A tyrosine on a surface loop stood at the centre of this binding site, offering an aromatic ring for nonpolar contact and a hydroxyl for hydrogen bonding. It belonged to the target, an auto-transporter adhesin head GIN domain-containing protein from Bacteroidales, and the binder was a 65-residue minibinder.

Target sequence: MDRINELKNLMQTGHCAESISMLHNTNDNAKKLMETYFYYIKACTQKDFPKLEFLRTHFGKQVAPFGGYVDATGEQKAHRNNALVGDSNVTMRTEGYNIVKCWVRHNSKLEVTATENSHLHIDCFENTEVKICIEGNAKVFVNQYGQSKVEISGNTANASVKLFDCETYK

Starting binder sequence: DPDTQILDVTEEGLNILRREAGVPSSRRGSFILNGHRIIFTPLEPTDEPEDLRPDYRLIIRPVRQ

Here is the predicted structure of the unmutated complex.
Amino acid sequence: MDRINELKNLMQTGHCAESISMLHNTNDNAKKLMETYFYYIKACTQKDFPKLEFLRTHFGKQVAPFGGYVDATGEQKAHRNNALVGDSNVTMRTEGYNIVKCWVRHNSKLEVTATENSHLHIDCFENTEVKICIEGNAKVFVNQYGQSKVEISGNTANASVKLFDCETYK
Amino acid sequence: DPDTQILDVTEEGLNILRREAGVPSSRRGSFILNGHRIIFTPLEPTDEPEDLRPDYRLIIRPVRQ
């Protein structure tokens, strides 16, 4: 089953023409699938596309090495870009000078220890929960949408949380 | 060197670090942040979309006396 062709077919039914063009240039592999998803992450999130069941069926566990956490649990690597979808319940650590972006969707839970000189940027949506412990010189930025909940501890002076009175990107 | 970090970042990522260091986005070569010297060099273009492509390799070392 060609997962990229399936995503392209869904996108052709009324979604961004640029995302369709990008899929034509990729092979069916987990890396390119996640790269395409992250490239269009704002539109995908705003339009709820692909639907969660598509993400579960066609992204699945194979996208985890590329930052796609679909119903993932436990300690996971903090990639440059991370999407936590479905019922994920993930613990992460950011360190060094790494710059880490997370999108937390559906009913997912994320716990992060942000440490050393890292930068952490989180957009959270729907009924998600985010807990962040800030250590060292780490800097944390959170955009909070929907009914998401955010709890920050530690060096809280290094955190910036913006609460949006809407469900998703506008 | 165990105290050295090597990190590939997008141009946006480099500018986040420049902004924290209080240096302009036109700063070239290196700058100092949180007791470390951050040296950056351009990377060869890849097939990745521009927004996701790492643009620079950072070499990050403690500042010596």
């Amino acid at each position: 089953m060609d997962r990229i062709n399936e995503l392209k077919n869904l996108m052709q039914t009324g979604h961004c023409a640029e995302s369709i063009s990008m899929l034509h240039n990729t092979n069916d592999n987990a890396k390119k699938l996640m790269e395409t998803y992250f490239y269009y992450i704002k539109a995908c999130t705003q339009k709820d596309f692909p639907k969660l069941e598509f993400l579960r069926t066609h992204f699945g566990k194979q996208v985890a090495p590329f930052g796609g956490y679909v119903d993932a649990t436990g300690e996971q690597k903090a990639h440059r870009n991370n999407a936590l979808v479905g019922d994920s319940n993930v613990t992460m650590r950011t360190e060094g000078y790494n710059i880490v972006k997370c999108w937390v969707r559906h009913n997912s839970k994320l716990e992060v220890t942000a440490t050393e000189n890292s930068h952490l940027h989180i957009d959270c949506f729907e009924n998600t929960e985010v807990k962040i412990c800030i250590e060292g010189n780490a800097k944390v930025f959170v955009n909070q949408y929907g009914q998401s909940k955010v709890e920050i501890s530690g060096n809280t002076a290094n955190a910036s949380v913006k609460l949006f009175d809407c469900e998703t990107y506008k | 060197d165990p105290d050295t970090q090597i990190l590939d970042v997008t141009e946006e990522g480099l500018n986040i670090l420049r902004r924290e260091a209080g240096v302009p986005s036109s700063r070239r070569g290196s700058f100092i942040l949180n007791g470390h010297r951050i040296i950056f060099t351009p990377l060869e273009p890849t097939d990745e979309p521009e927004d996701l492509r790492p643009d620079y390799r950072l070499i990050i070392r403690p500042v010596r006396q």

All structures and binding effects here, however believable, were computed and not measured.

In the starting model, the binder's Leu7, Leu33, His36, Ile38 and Ile60 gathered around that tyrosine, Tyr97. The binder's first helix lay across target strands bearing Ile99, Lys101, His119 and Lys139, while a binder loop reached a target helix bearing Glu35, Phe38 and Tyr39. Each candidate carried one or more swaps in the binder and was compared with the incumbent, the best design up to that point. Its swaps were kept only if it took the incumbent's place.

## Candidate 1: position 20

Glu20Asp gave a better predicted binder and became the incumbent. Like the glutamate, the aspartate on the first helix hydrogen-bonded to the target's His119 and formed a salt bridge with Lys139. Elsewhere, the binder's Ile16, Leu17 and Pro49 gained contact with the target's His121, His119 and Glu35, respectively. The shorter acid may have let the helix settle closer while keeping its polar partners.

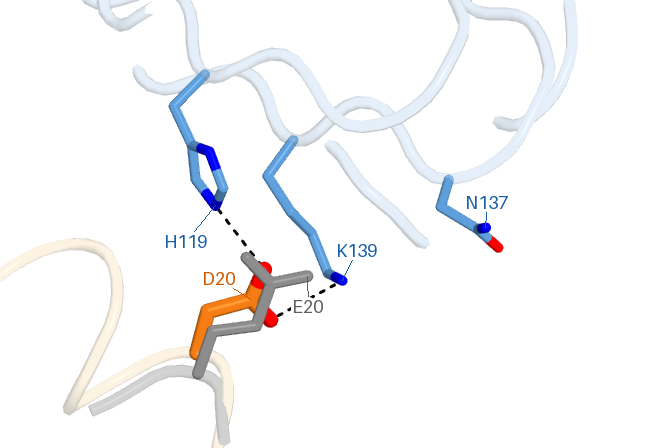
Glu20Asp with the old side chain in gray, the new one in orange, and the target's His119, Asn137 and Lys139 in blue. The close-ups each come from a single predicted structure, whose polar contacts are dashed; some don't hold up in repeat predictions, and the text doesn't count them.

## Candidate 2: positions 16 and 34

Ile16Thr/Asn34Ile came out far behind in the prediction, with no reliable placement on the target. The helical Ile16 had rested against the target's His119 and His121, and the loop residue Asn34 had hydrogen-bonded to its Asn117 and touched Asn137. Threonine offered less nonpolar surface and isoleucine had no side-chain hydrogen bond to give, so either swap could have been responsible.

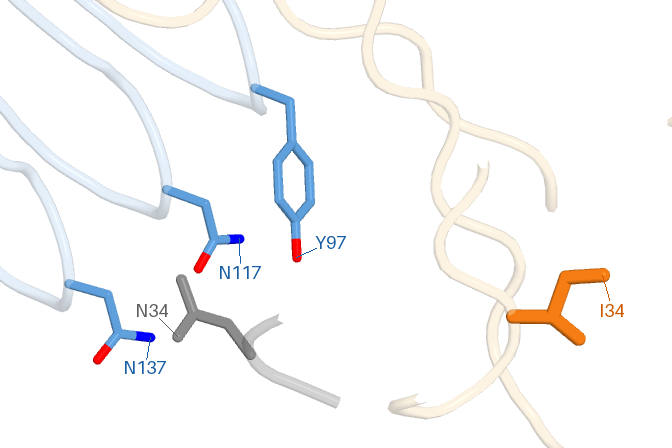
Asn34Ile, overlaid on the earlier pose, beside the target's Tyr97, Asn117 and Asn137.

## Candidate 3: positions 5, 17 and 60

Gln5Ser/Leu17His/Ile60Leu was a much poorer predicted binder, and its position on the target was uncertain. On the binder's strands, Gln5 had hydrogen-bonded to the backbone of the target's Tyr97 and Ile60 had leaned on that residue. The helical Leu17 had met the target's Ile99 and His119. Shorter reach, added polarity and altered branching were all possible causes.

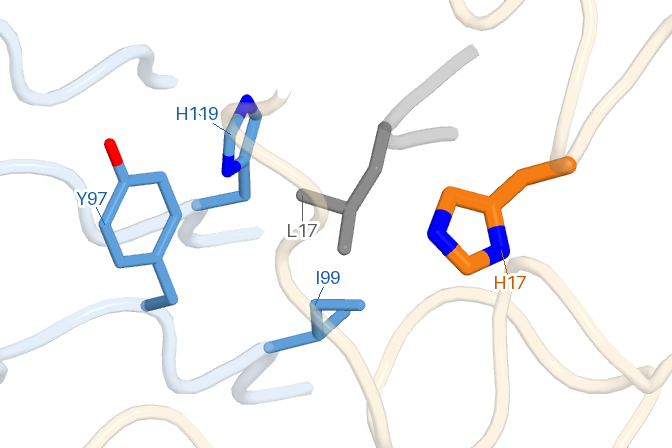
Leu17His, superimposed on the earlier pose, with the target's Tyr97, Ile99 and His119.

## Candidate 4: positions 51 and 65

Asp51Ile/Gln65Arg was predicted to stabilize the complex, and both swaps were carried forward. In the binder's loop, Asp51 had touched only the target's Tyr39, whereas isoleucine also reached Glu35 and Thr36. Position 65 had no lasting target contact in either form.

The binder's Glu48 no longer sat close to the like-charged Glu35, although Pro49 lost contact with that target residue and Leu17 with His119. Less negative charge near Glu35 may have helped, but neither swap was tested alone.

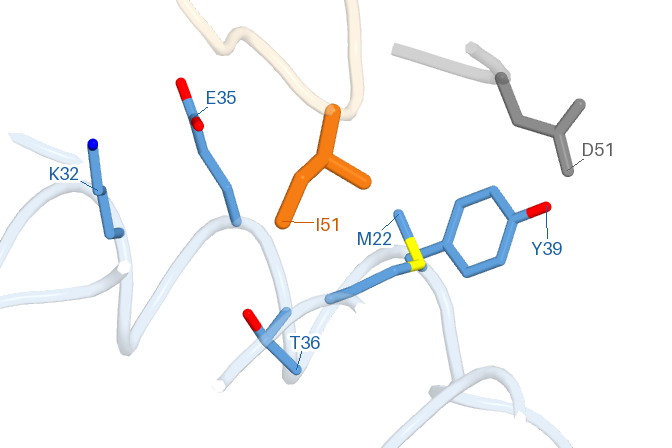
Asp51Ile, with the old binder laid onto the new pose, near the target's Glu35, Thr36 and Tyr39.

## Candidate 5: positions 7 and 13

With Leu7His/Gly13Val, the design fell far behind in the prediction and could not be docked with confidence. Leu7, on the first strand, had lain against the target's Tyr97 and Asn98, while the helical Gly13 had just grazed its Ile99. Histidine may have been too polar for the first spot, or valine too bulky for the second.

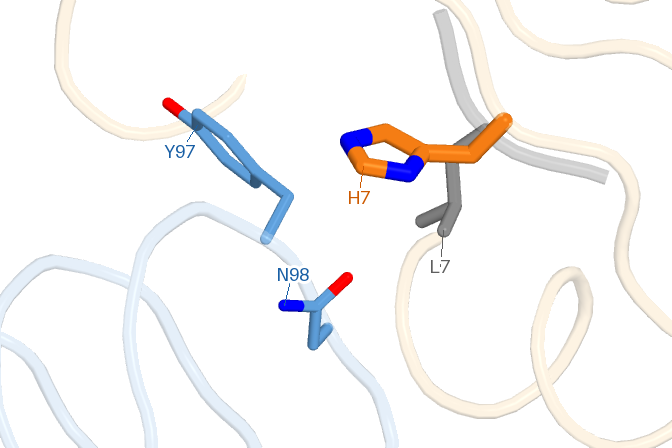
Leu7His, placed on the earlier pose, next to the target's Tyr97 and Asn98.

## Candidate 6: position 18

Arg18Lys left predicted binding about the same, and the incumbent stayed. Neither side chain at this position on the first helix held a persistent contact with the target. The swap also preserved the positive charge, which fitted the lack of a clear effect.

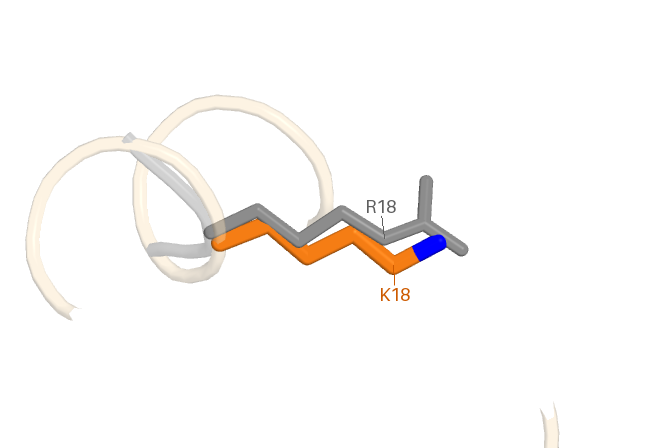
Arg18Lys, with no target residue near enough to be drawn.

## Candidate 7: positions 16 and 17

Ile16Ser/Leu17Asn was predicted to destabilize the complex severely, leaving no dependable binding mode. The binder's Ile16 had covered the target's His119 and His121, and Leu17 its Ile99. Two polar replacements probably stripped this helix face of the nonpolar surface it used against the target's strands, though their separate effects were unknown.

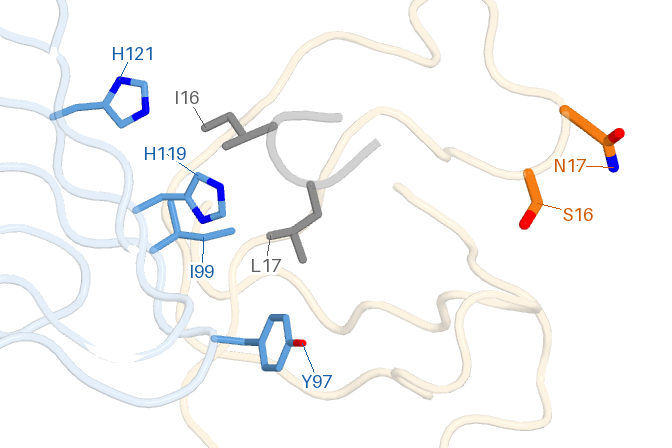
Ile16Ser/Leu17Asn, overlaid on the earlier pose, with the target's Tyr97, Ile99, His119 and His121.

## Candidate 8: position 38

Ile38Asn alone made a far poorer predicted binder, one that the model could not place reliably. Ile38, on the binder's third strand, had been part of the cluster around the target's Tyr97. An amide is costly to bury without hydrogen-bond partners, so asparagine probably disrupted that cluster, the binder's own fold, or both.

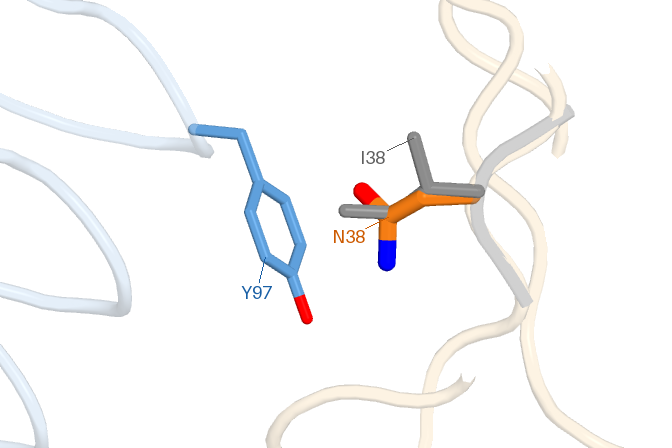
Ile38Asn, superimposed on the earlier pose, beside the target's Tyr97.

## Candidate 9: positions 36 and 52

The prediction put His36Met/Leu52Ile far behind, with no trustworthy arrangement of the complex. His36, on the third strand, had both touched and hydrogen-bonded to the target's Tyr97. The loop residue Leu52 had nestled among the target's Glu35, Phe38 and Tyr39, its backbone bonding to Arg80. Methionine lacked the histidine's polar ring and isoleucine branched closer to the backbone, and either might have spoiled the fit.

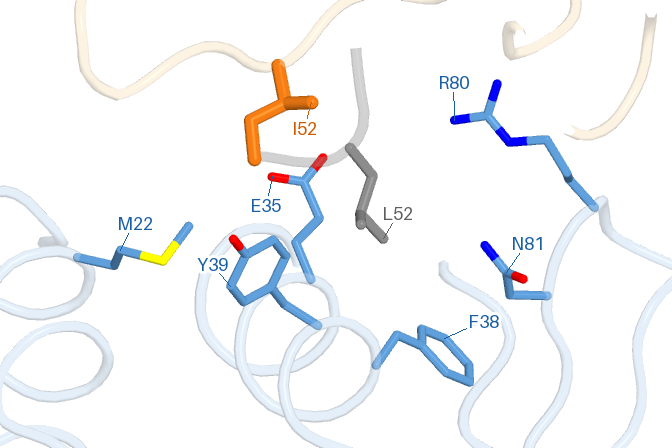
Leu52Ile, laid onto the earlier pose, among the target's Glu35, Phe38, Tyr39 and Arg80.

## Candidate 10: positions 8 and 49

Asp8His/Pro49Val was a much poorer predicted binder and had no well-defined place on the target. Asp8, on the first strand, had only brushed the target's Arg80, as the loop residue Pro49 had its Lys32. Such faint contacts did not explain the result. Losing an acid near arginine, or the proline's restraint on the loop, may have mattered.

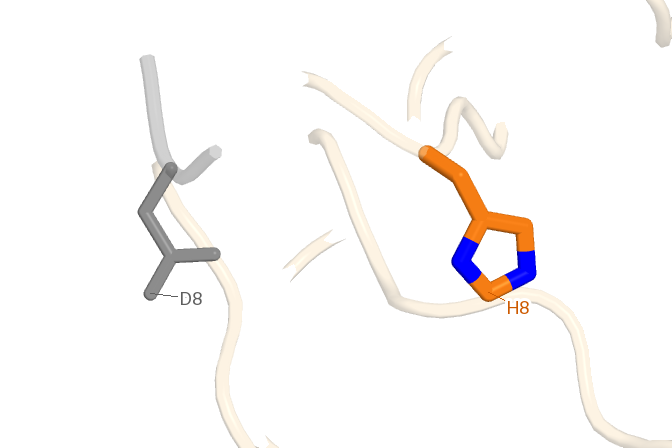
Asp8His, overlaid on the earlier pose, with no target residue within drawing range.

## Candidate 11: positions 34, 36 and 60

For Asn34Thr/His36Arg/Ile60Met, the prediction was a strongly destabilized complex of uncertain geometry. The binder's Asn34 had hydrogen-bonded to the target's Asn117, and His36 and Ile60 had both lined its Tyr97. Threonine might have fallen short of the partner, and the longer arginine and methionine might have crowded the tyrosine, but the blame could not be divided.

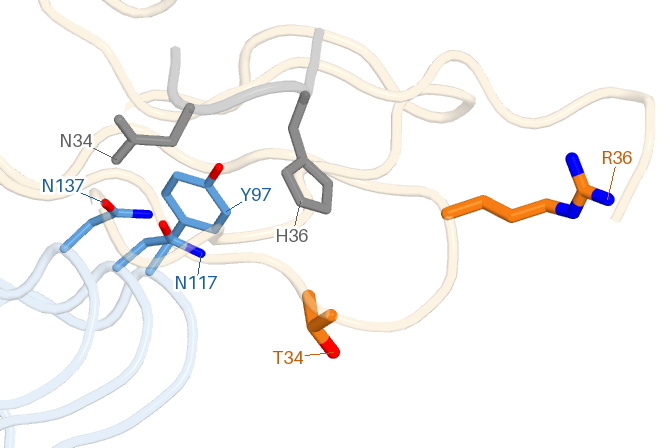
Asn34Thr/His36Arg, placed on the earlier pose, near the target's Tyr97, Asn117 and Asn137.

## Candidate 12: positions 27, 40 and 51

Arg27Ser/Phe40Tyr/Ile51Gly came out ahead in the prediction and became the incumbent. Position 27, in a loop, and position 40, on the third strand, had no stable target contact before or after. Glycine gave up the isoleucine's contacts with the target's Glu35, Thr36 and Tyr39. Meanwhile the binder's Pro49 gained contact with Tyr39, and its Glu48 moved back near the like-charged Glu35.

These contacts did not readily explain the gain, and no single swap could be credited. A large side chain at position 51 appeared dispensable, and glycine, like isoleucine, avoided the original negative charge.

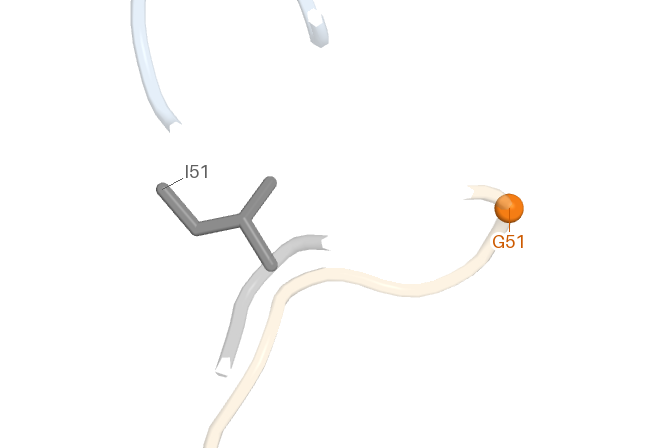
Ile51Gly, with the old binder laid onto the new pose and no target residue close enough to show.

## Candidate 13: positions 12, 13 and 50

Glu12Ile/Gly13Arg/Glu50Asp proved a far poorer predicted binder and adopted a different pose. On the first helix, Glu12 had formed a salt bridge with the target's Lys101 and Gly13 had skimmed its Ile99, while the loop residue Glu50 had lightly touched its Tyr39. None of the replacements kept a consistent target contact. The lost charge pair or the bulk of arginine could have displaced the helix.

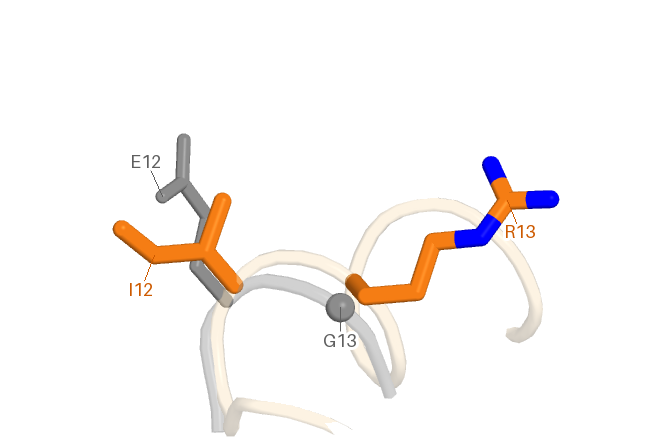
Glu12Ile/Gly13Arg, with the old binder overlaid on the new pose and no target residue near enough to appear.

## Candidate 14: position 52

Leu52Phe was predicted to destabilize the complex greatly. Phenylalanine still met the target's Phe38 and Tyr39 and newly reached Asn81, but lost the contact with Glu35 and the backbone hydrogen bond to Arg80. The binder's Asp8 gained a backbone hydrogen bond to Arg80, while Pro49 left Tyr39. The larger ring seemed to shift the loop, suggesting that this spot required leucine's shape as well as nonpolar character.

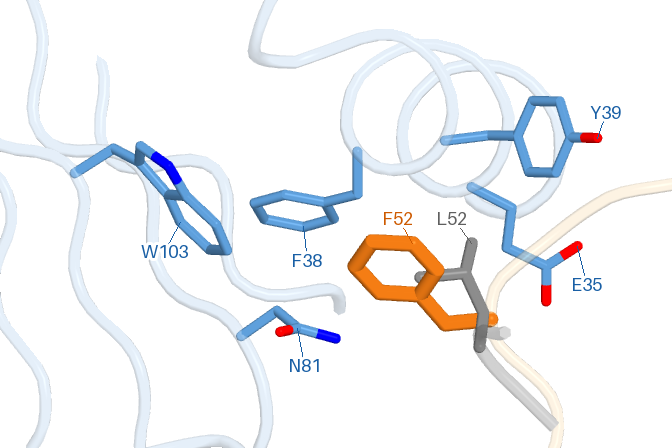
Leu52Phe among the target's Glu35, Phe38, Tyr39, Asn81 and Trp103.

## Candidate 15: position 34

Asn34Phe finished far behind in the prediction, without a convincing docked structure. The binder's asparagine had sat against the target's Asn117 and Asn137, hydrogen-bonding to the former. Phenylalanine could not make that bond and was probably too large for this polar corner.

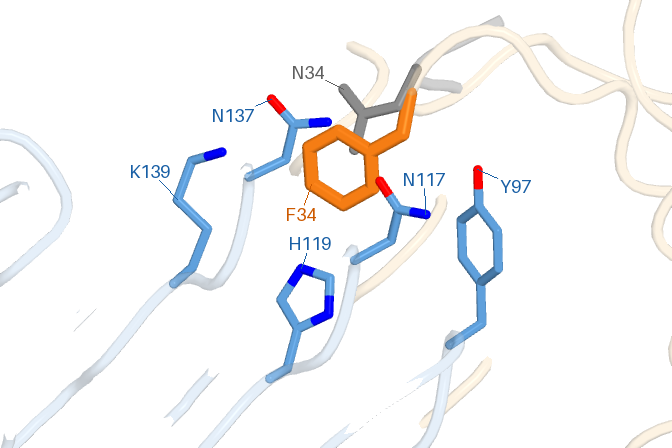
Asn34Phe, superimposed on the earlier pose, with the target's Tyr97, Asn117, His119, Asn137 and Lys139.

## Candidate 16: positions 17 and 49

Leu17Thr/Pro49Asn yielded a much poorer predicted binder whose placement was unresolved. The helical Leu17 had contacted the target's Ile99, and the loop residue Pro49 its Glu35 and Tyr39. Both swaps traded nonpolar surface for polar groups, and the second probably loosened the loop. As in the earlier candidates, neither position was changed alone.

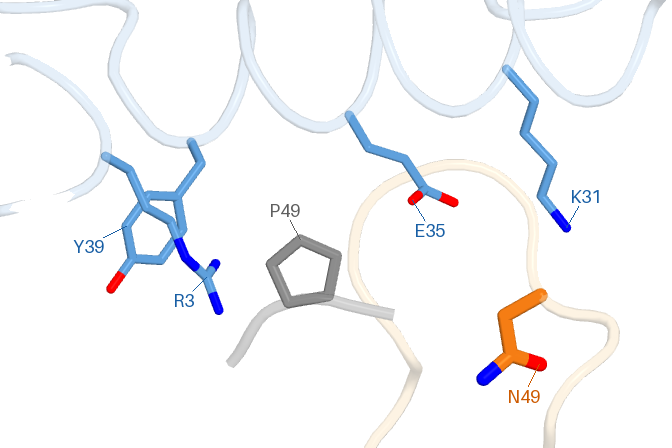
Pro49Asn, laid onto the earlier pose, near the target's Lys31, Glu35 and Tyr39.

## Candidate 17: position 20

Asp20Ala came out behind in the prediction. Alanine made only glancing contact with the target's His119, losing both the hydrogen bond to it and the salt bridge to Lys139. Taken with the glutamate, this suggested that an acid was useful here and that the shorter acid fitted best.

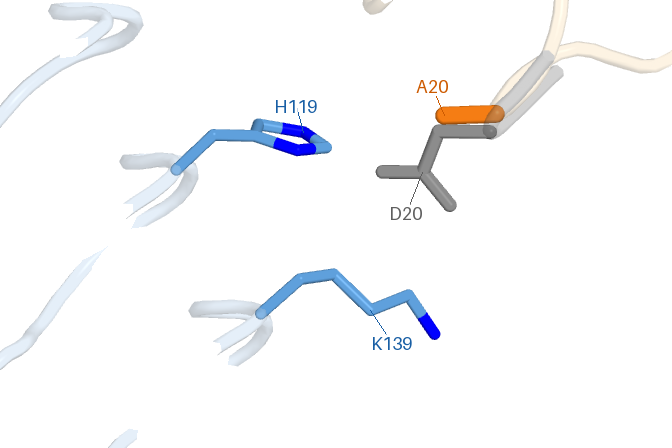
Asp20Ala beside the target's His119 and Lys139.

## Candidate 18: position 34

Asn34Asp was predicted to be strongly destabilizing, and no reliable complex emerged. Aspartate nearly matches asparagine in shape, but it is charged and its side chain cannot donate a hydrogen bond. The spot beside the target's Asn117 and Asn137 therefore seemed to need a neutral amide, which isoleucine, threonine and phenylalanine had also lacked.

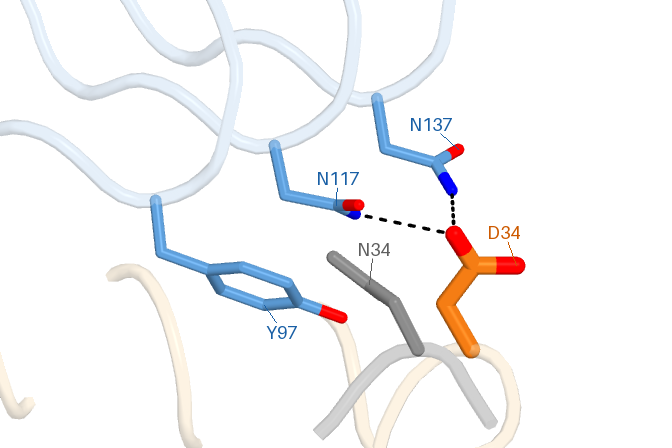
Asn34Asp, overlaid on the earlier pose, with the target's Tyr97, Asn117 and Asn137.

## Candidate 19: position 50

Glu50Tyr made a poorer predicted binder. The glutamate in the binder's loop had scarcely reached the target's Tyr39, whereas the new ring lay against it. However, the binder's Pro49 lost its own contact with Tyr39, so the added contact may have come at the expense of a better loop arrangement.

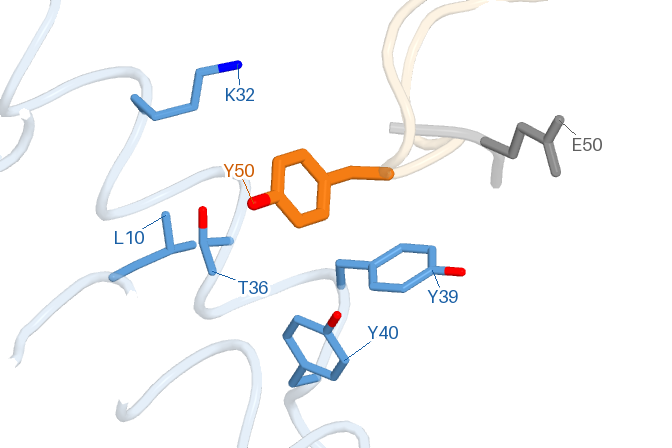
Glu50Tyr, with the old binder laid onto the new pose, near the target's Lys32, Thr36, Tyr39 and Tyr40.

## The final design and the target's preferences

The best design overall was candidate 12, which differed from the start by Glu20Asp/Arg27Ser/Phe40Tyr/Asp51Gly/Gln65Arg. It was a far better predicted binder than the starting design, and its interface was modelled with confidence.

Final binder sequence: DPDTQILDVTEEGLNILRRDAGVPSSSRGSFILNGHRIIYTPLEPTDEPEGLRPDYRLIIRPVRR

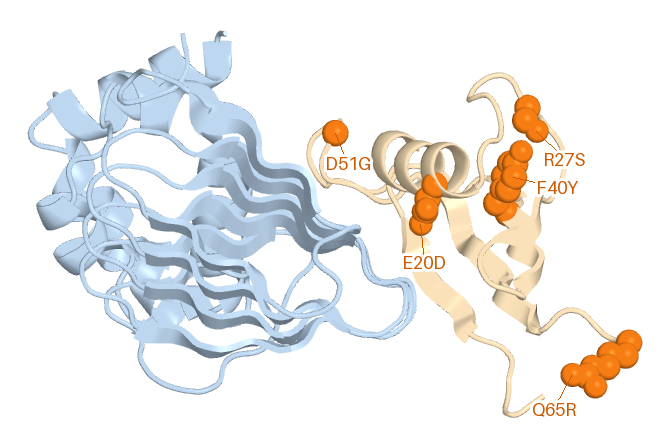
The whole final complex, with the target in pale blue, the binder in pale orange, and side chains that differ from the start as orange spheres.

The predictions favored surrounding the target's Tyr97 with nonpolar side chains at binder positions 7, 33, 38 and 60, along with a hydrogen bond from His36. Of these positions, only 38 was tested alone. Beside the target's Asn117 and Asn137 they favored the neutral amide of Asn34, with neither an acid nor an aromatic ring serving in its place.

On the first helix, the favored pattern was nonpolar Ile16 and Leu17 against the target's His119, His121 and Ile99, flanked by Glu12 for its Lys101 and Asp20 for its His119 and Lys139. The evidence was direct for position 20, but came only from combined swaps for the rest, including the case for keeping Gly13 small.

At the target's helix, the predictions favored the binder's Leu52 against Glu35, Phe38 and Tyr39, with its backbone bonded to Arg80. More tentatively, they favored proline at binder position 49 and an uncharged residue at 51. The changes they disfavored were polar groups in the nonpolar patches, loss of the amide at 34 or the acid at 20, and aromatic rings at 50 or 52, even where those rings made new contacts.